# Tuning a nanobody against a bacterial DUF7660 protein

The starting design is a 121-residue nanobody aimed at a bacterial DUF7660 domain-containing protein. Every structure and binding outcome here is a computer prediction, not a measurement.

Target sequence: MDLNDTGAVKNREDLAAYVRALAEESATPPDYWENVDLPRYLEAMSSWIGSMDGWARNQGRELPEQPTWSLVADILRAACVYE

Starting nanobody: QVQLVESGGGLVQAGGSLRLSCTASGYDFSRMDLAWYRQAPGKERELVAAISYKGTITYADSVKGRFTISRDNTKNTVSLQMDSLKPEDTAVYYCNALFFPKGSPYLQNFWGQGTQVTVSS

Predicted complex (target, then binder):
């Protein structure tokens, strides 16, 4: 599973595999992980979710009214790096 | 958009030295993980050396003790000092940059066009 291609996550089986790969990466996180413990990861996730409409607007995109599987993957990946 | 331009390749005799340089244009150089890869004819591209934006350095076993990677964030450059060169070091060397733009879950991955290094016996 390519953790850097969240757009490839199209169904719940893809998301389960994505999260498994993310768990494996978290055991020896690359330097670009800012949030390397559970409290920091969850706080970053919460903050990014709260601001993701601004992020989408800056990208010229619209957030869907219902989250897609790929959007959930976006949230999970953003939580690794968001400050 | 980030553009990477390599320089410093050429022909050198075994035992000699070369210094490769890669200059990045664009923003966020100080947040980039930088690396040198190489590809010899008929072989897959392989990692040679990497330096993260936090300063963590990694070398391939085949080049440890002979090659030194460094970065200069004021000049937006990453360099590879290659000493004690061997014929098996002959390859095209590519500069690579990886980073997450601020606020984005989307990793950016950029490659230079490569510079030829040829080591003759």

Numbering runs sequentially along each chain, without an antibody scheme.

The nanobody sits on two patches. CDR2 meets an acidic target loop: its S52, K54 and T56 hydrogen-bond to target D31, while its Y53 rests on Y32 and bonds to E34. CDR3 covers a helical surface, with its F100 against target Y32, R77 and V81, and its P105 and Y106 near target W55 and D74.

Each mutant alters the nanobody and is compared with the incumbent, the best design so far.

## 1. Position 54

Problem: Is K to R at position 54 an upgrade?

Solution: No, it is a predicted downgrade. K54 lies against target D31 and hydrogen-bonds to its backbone. Arginine keeps the charge, but the mutant has no reliable pose, leaving the cause unclear.

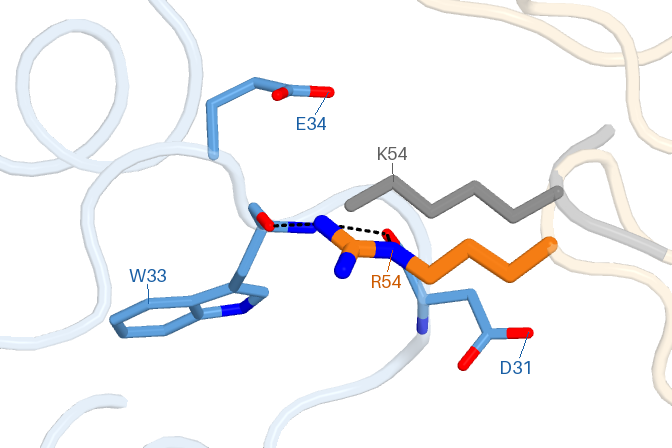
K to R at position 54 near target D31, W33 and E34, with the old side chain gray, the new one orange and target residues blue. In every panel, a dashed line is a polar contact in that particular model; the text follows the consensus of the predictions, so the two can differ.

## 2. Position 100

Problem: Would F to W at position 100 leave binding unaffected?

Solution: No, predicted binding drops. F100 fits among target Y32, R77 and V81. The larger ring may crowd that space, though the mutant's placement is uncertain.

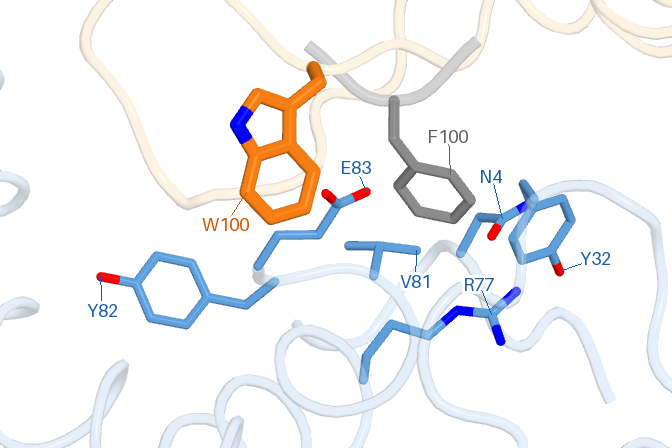
F to W at position 100, with target Y32, R77 and V81.

## 3. Position 56

Problem: Should T to G at position 56 be avoided?

Solution: Yes, modelled binding falls, and no dependable pose emerges. T56 hydrogen-bonds to target D31, and losing its hydroxyl is a plausible cause.

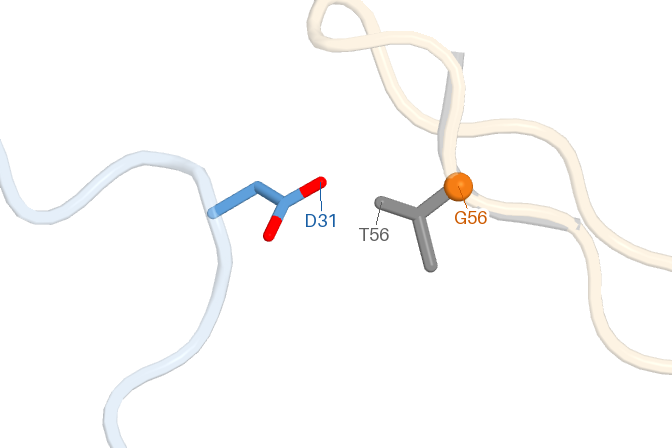
T to G at position 56, laid onto the earlier design's pose, with target D31.

## 4. Position 98

Problem: Does L to Y at position 98 improve on the incumbent?

Solution: Yes, it is a predicted upgrade and becomes the incumbent. Neither residue steadily touches the target from this CDR3 position, but nanobody Y53 gains a hydrogen bond to the target's D31 backbone. The benefit may be indirect.

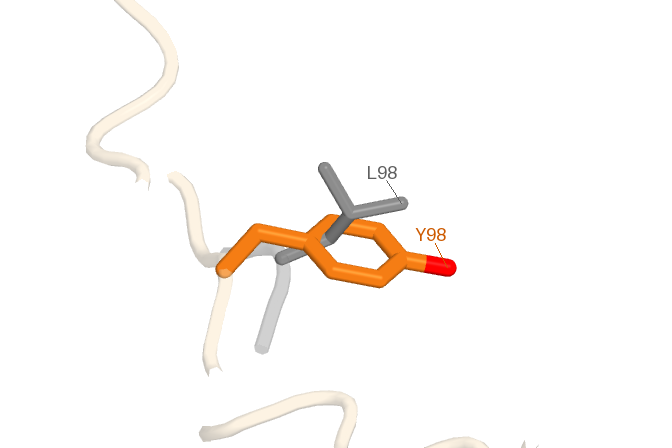
L to Y at position 98, with no target residue close enough to draw.

## 5. Position 53

Problem: Is binding indifferent to Y to R at position 53?

Solution: No, predicted binding rises, and R53 is carried forward. It still rests on target Y32 but loses tyrosine's hydrogen bonds to E34 and the D31 backbone. Nanobody K54 also loses its bond to that backbone. These contacts do not explain the gain, though positive charge may suit the acidic loop.

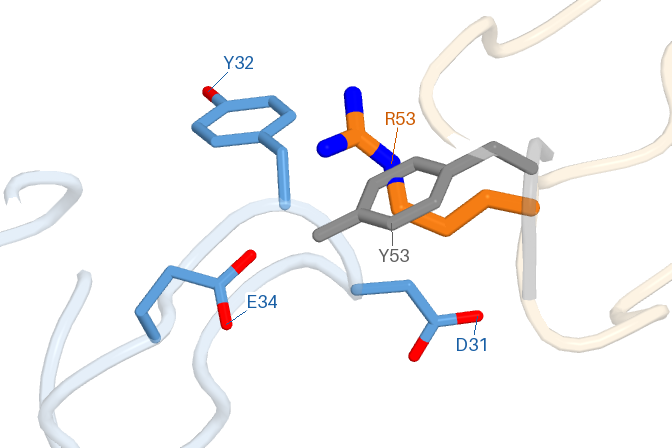
Y to R at position 53, with target D31, Y32 and E34.

## 6. Position 52

Problem: Is S to G at position 52 one to avoid?

Solution: No, it boosts computed binding and joins the incumbent. Serine bonds to and presses against target D31, whereas glycine only grazes it. In exchange, the backbones of nanobody R53 and K54 now hydrogen-bond to D31. Removing the side chain seems to let the aspartate settle into CDR2, despite bringing it near the nanobody's negative D33.

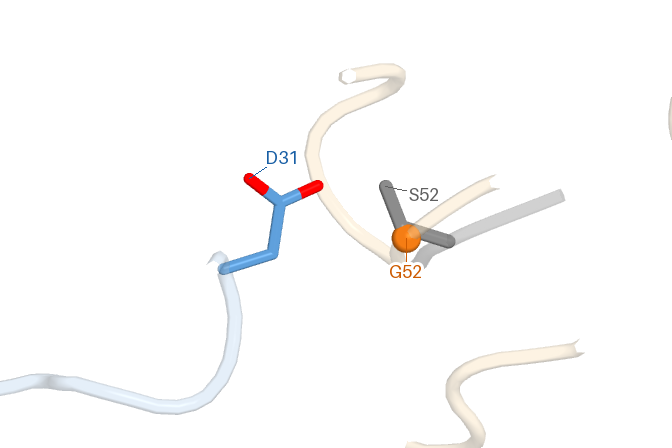
S to G at position 52, with target D31.

## 7. Position 105

Problem: Is P to L at position 105 a step up?

Solution: No, it is a large predicted downgrade, with no trustworthy pose. P105 nestles among target W48, W55, D74, R77 and A78. Leucine is also hydrophobic, but probably cannot replace proline's compact shape and backbone rigidity.

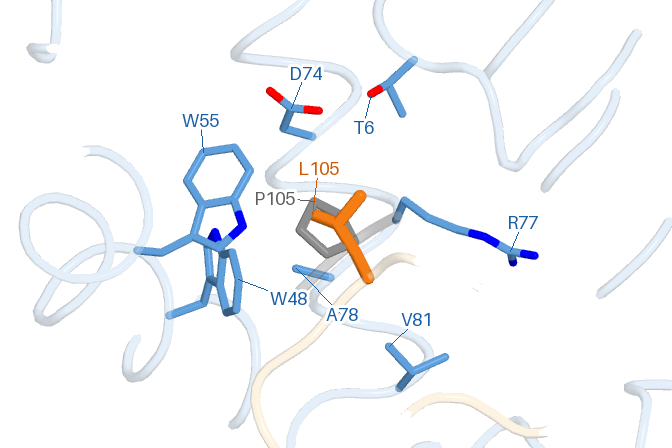
P to L at position 105, with target W48, W55, D74, R77 and A78.

## 8. Position 104

Problem: Would binding stay the same with S to W at position 104?

Solution: No, it is expected to drop. Serine brushes target W55 and V81, while tryptophan lies against W55 and Q59, and nanobody L107 reaches target Y32. However, nanobody G103 loses its backbone hydrogen bond to target W48, and P105 loses touch with target D74. The bulk apparently unseats the CDR3 tip.

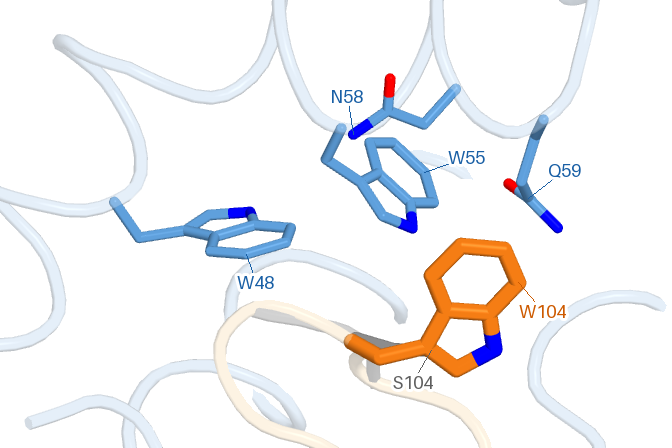
S to W at position 104, with target W48, W55 and Q59.

## 9. Position 52

Problem: Should we steer clear of G to I at position 52?

Solution: Yes, predicted binding falls sharply. Glycine hardly touches target D31, and a branched side chain probably fills the room that the aspartate needs. The mutant's pose is too uncertain to confirm this.

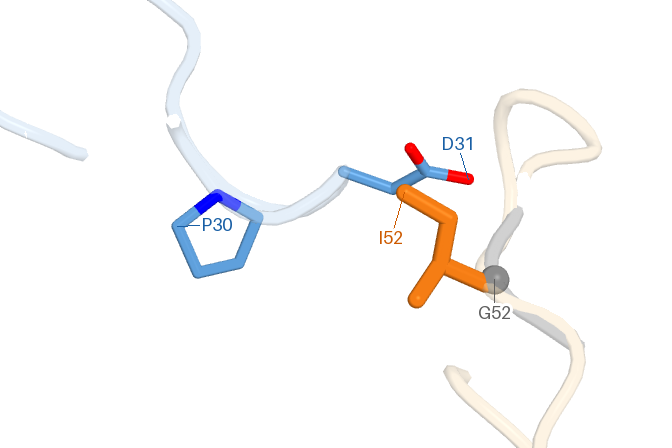
G to I at position 52, laid onto the earlier design's pose, with target P30 and D31.

## 10. Positions 54 and 107

Problem: Are K to H at position 54 and L to T at position 107 an upgrade together?

Solution: No, predicted binding is far weaker. H54 stays on target D31 but trades the incumbent lysine's bond to the target's W33 backbone for one to the D31 backbone. T107 touches target N4 as leucine does, and nanobody Y98 gains a hydrogen bond to N4. Reduced positive charge may matter, but the two substitutions cannot be separated.

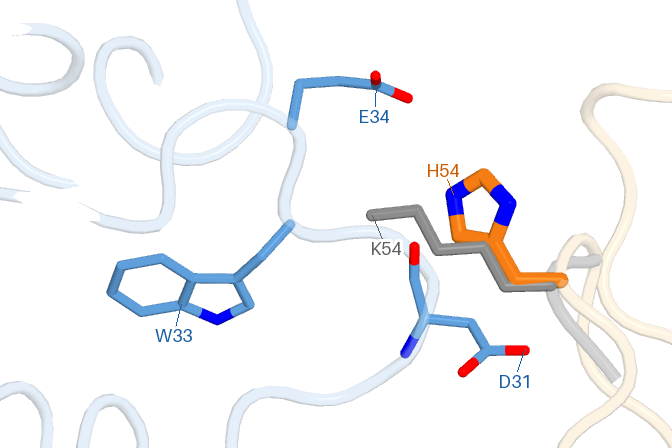
K to H at position 54, with target D31, W33 and E34.

## 11. Positions 33 and 54

Problem: Would D to S at position 33 plus K to R at position 54 leave binding unchanged?

Solution: No, modelled binding declines. S33 removes a negative charge beside target D31, and R54 adds a salt bridge to target E34. Nanobody T56 gains packing on D31 while R53 loses it. These mostly attractive changes do not explain the decline, although R54 also fares worse alone in mutant 1.

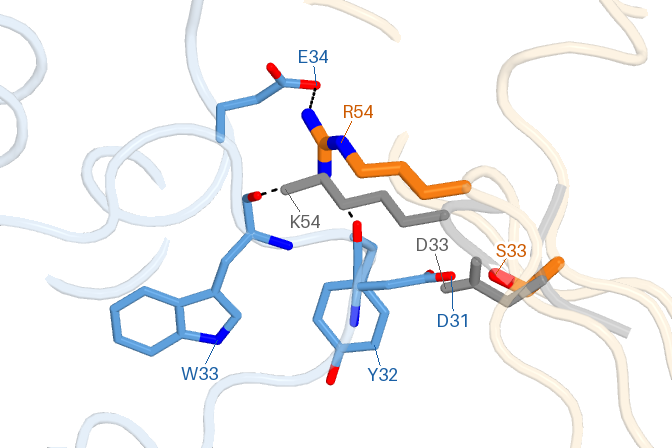
D to S at position 33 and K to R at position 54, with target D31, Y32, W33 and E34.

## 12. Position 54

Problem: Is K to Y at position 54 best avoided?

Solution: Yes, predicted binding drops. Tyrosine stays on target D31 but loses the charge and the bond to the target's W33 backbone. Despite a few new contacts elsewhere, CDR3 gives up three: nanobody F100 with target R77, G103 with W48, and P105 with W55. Lysine's slim, charged side chain seems the better fit.

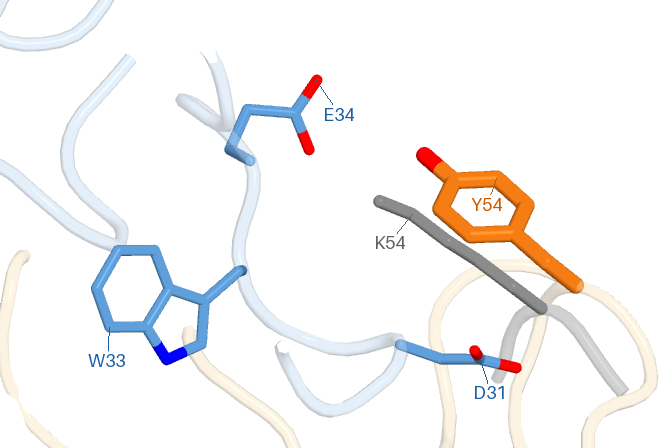
K to Y at position 54, with target D31, W33 and E34.

## 13. Positions 53 and 106

Problem: Does R to Y at position 53 with Y to I at position 106 beat the incumbent?

Solution: No, it is a large predicted downgrade. Y53 replaces the salt bridge that R53 now makes to target E34 with a hydrogen bond. Y106 lies against target W55 and D74 and bonds to R61 and D74, whereas isoleucine only skims W55 and Q59. That loss looks costly, but both substitutions may contribute.

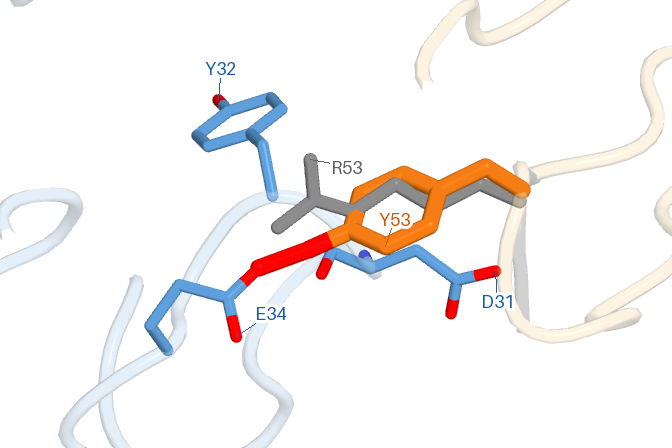
R to Y at position 53, with target D31, Y32 and E34.

## 14. Positions 32 and 102

Problem: Is binding unaffected by M to I at position 32 with K to R at position 102?

Solution: No, computed binding rises, and both enter the incumbent. Position 32, in CDR1, has no steady target contact before or after. Unlike lysine, R102 just reaches target E83. Charge attraction could help, but so light a touch explains little, and neither substitution can take sole credit.

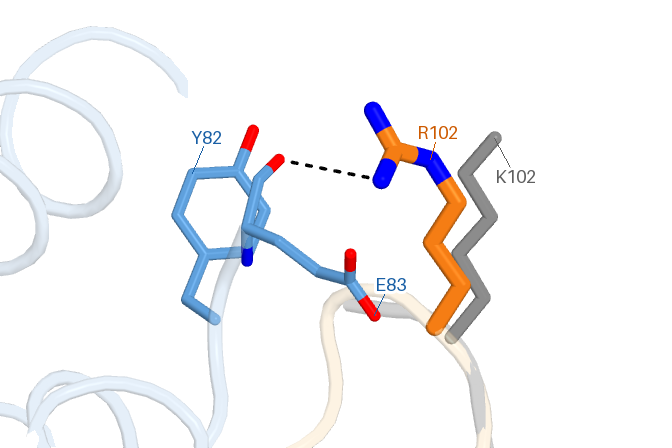
K to R at position 102, with target Y82 and E83.

## 15. Position 98

Problem: Should Y to G at position 98 be avoided?

Solution: Yes, expected binding weakens. In this incumbent, Y98 rests on target Y32. Glycine loses that contact, and nanobody F100 slips off target R77, suggesting that the ring also supports CDR3.

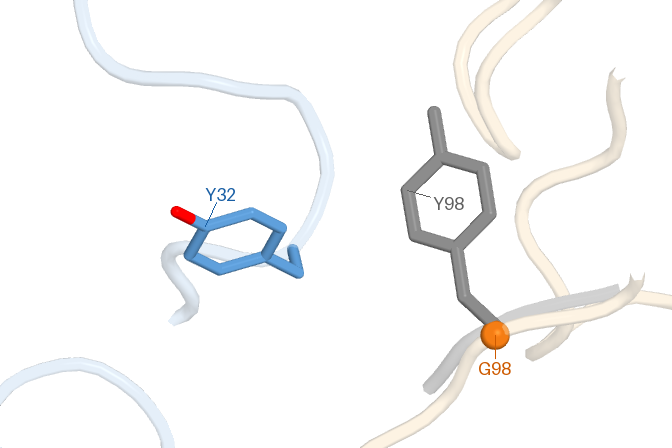
Y to G at position 98, with target Y32.

## 16. Positions 52 and 53

Problem: Is G to P at position 52 with R to K at position 53 an upgrade?

Solution: No, predicted binding is much worse. P52 presses on target D31, while K53 loses arginine's hold on D31 and only brushes target Y32 and E34. Nanobody K54 also leaves D31 and forms a salt bridge to E34, which nanobody R31 loses. The cradle around the aspartate appears disrupted, though either substitution could be responsible.

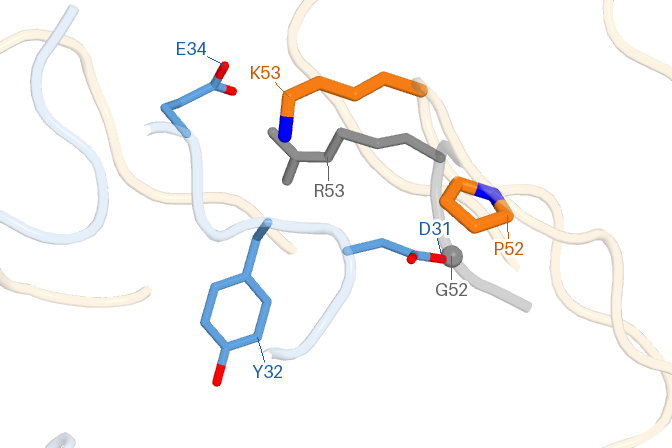
G to P at position 52 and R to K at position 53, with target D31, Y32 and E34.

## What this target wants

The best design is mutant 14, which carries I32, G52, R53, Y98 and R102. It is predicted to bind far better than the start, with a confidently modelled interface.

Final nanobody: QVQLVESGGGLVQAGGSLRLSCTASGYDFSRIDLAWYRQAPGKERELVAAIGRKGTITYADSVKGRFTISRDNTKNTVSLQMDSLKPEDTAVYYCNAYFFPRGSPYLQNFWGQGTQVTVSS

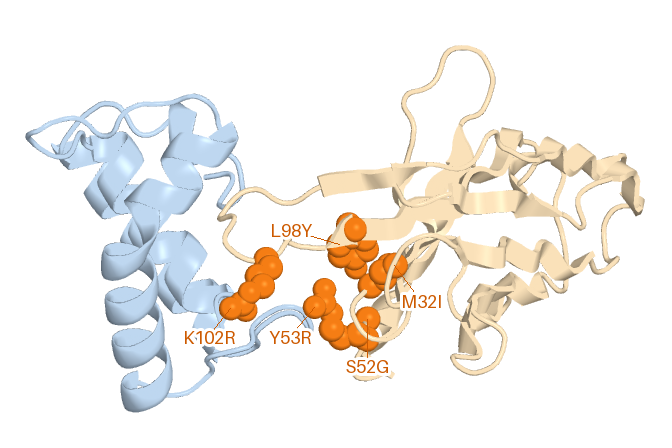
The final complex, with the target pale blue, the nanobody pale orange and side chains that differ from the start as orange spheres.

At the acidic loop, the predictions favor a CDR2 that cradles target D31 with backbone hydrogen bonds from positions 53 to 56. That means glycine at 52 for room, arginine at 53, lysine at 54 and threonine's hydroxyl at 56. Nanobody R31 adds salt bridges to target E34 and E83.

In CDR3, they favor tyrosine at 98 and phenylalanine at 100 against target Y32, and a compact proline at 105 among the helices. The best design also keeps nanobody G103's backbone bond to target W48 and Y106's bonds to target R61 and D74, though neither residue is changed alone. I32 and R102 are supported only as a pair.

The predictions argue against added bulk at 52, 100, 104 and 105, against replacing K54, and against stripping the side chains from 56 or 98. A new contact seems to be worth little if it unseats the loop around it.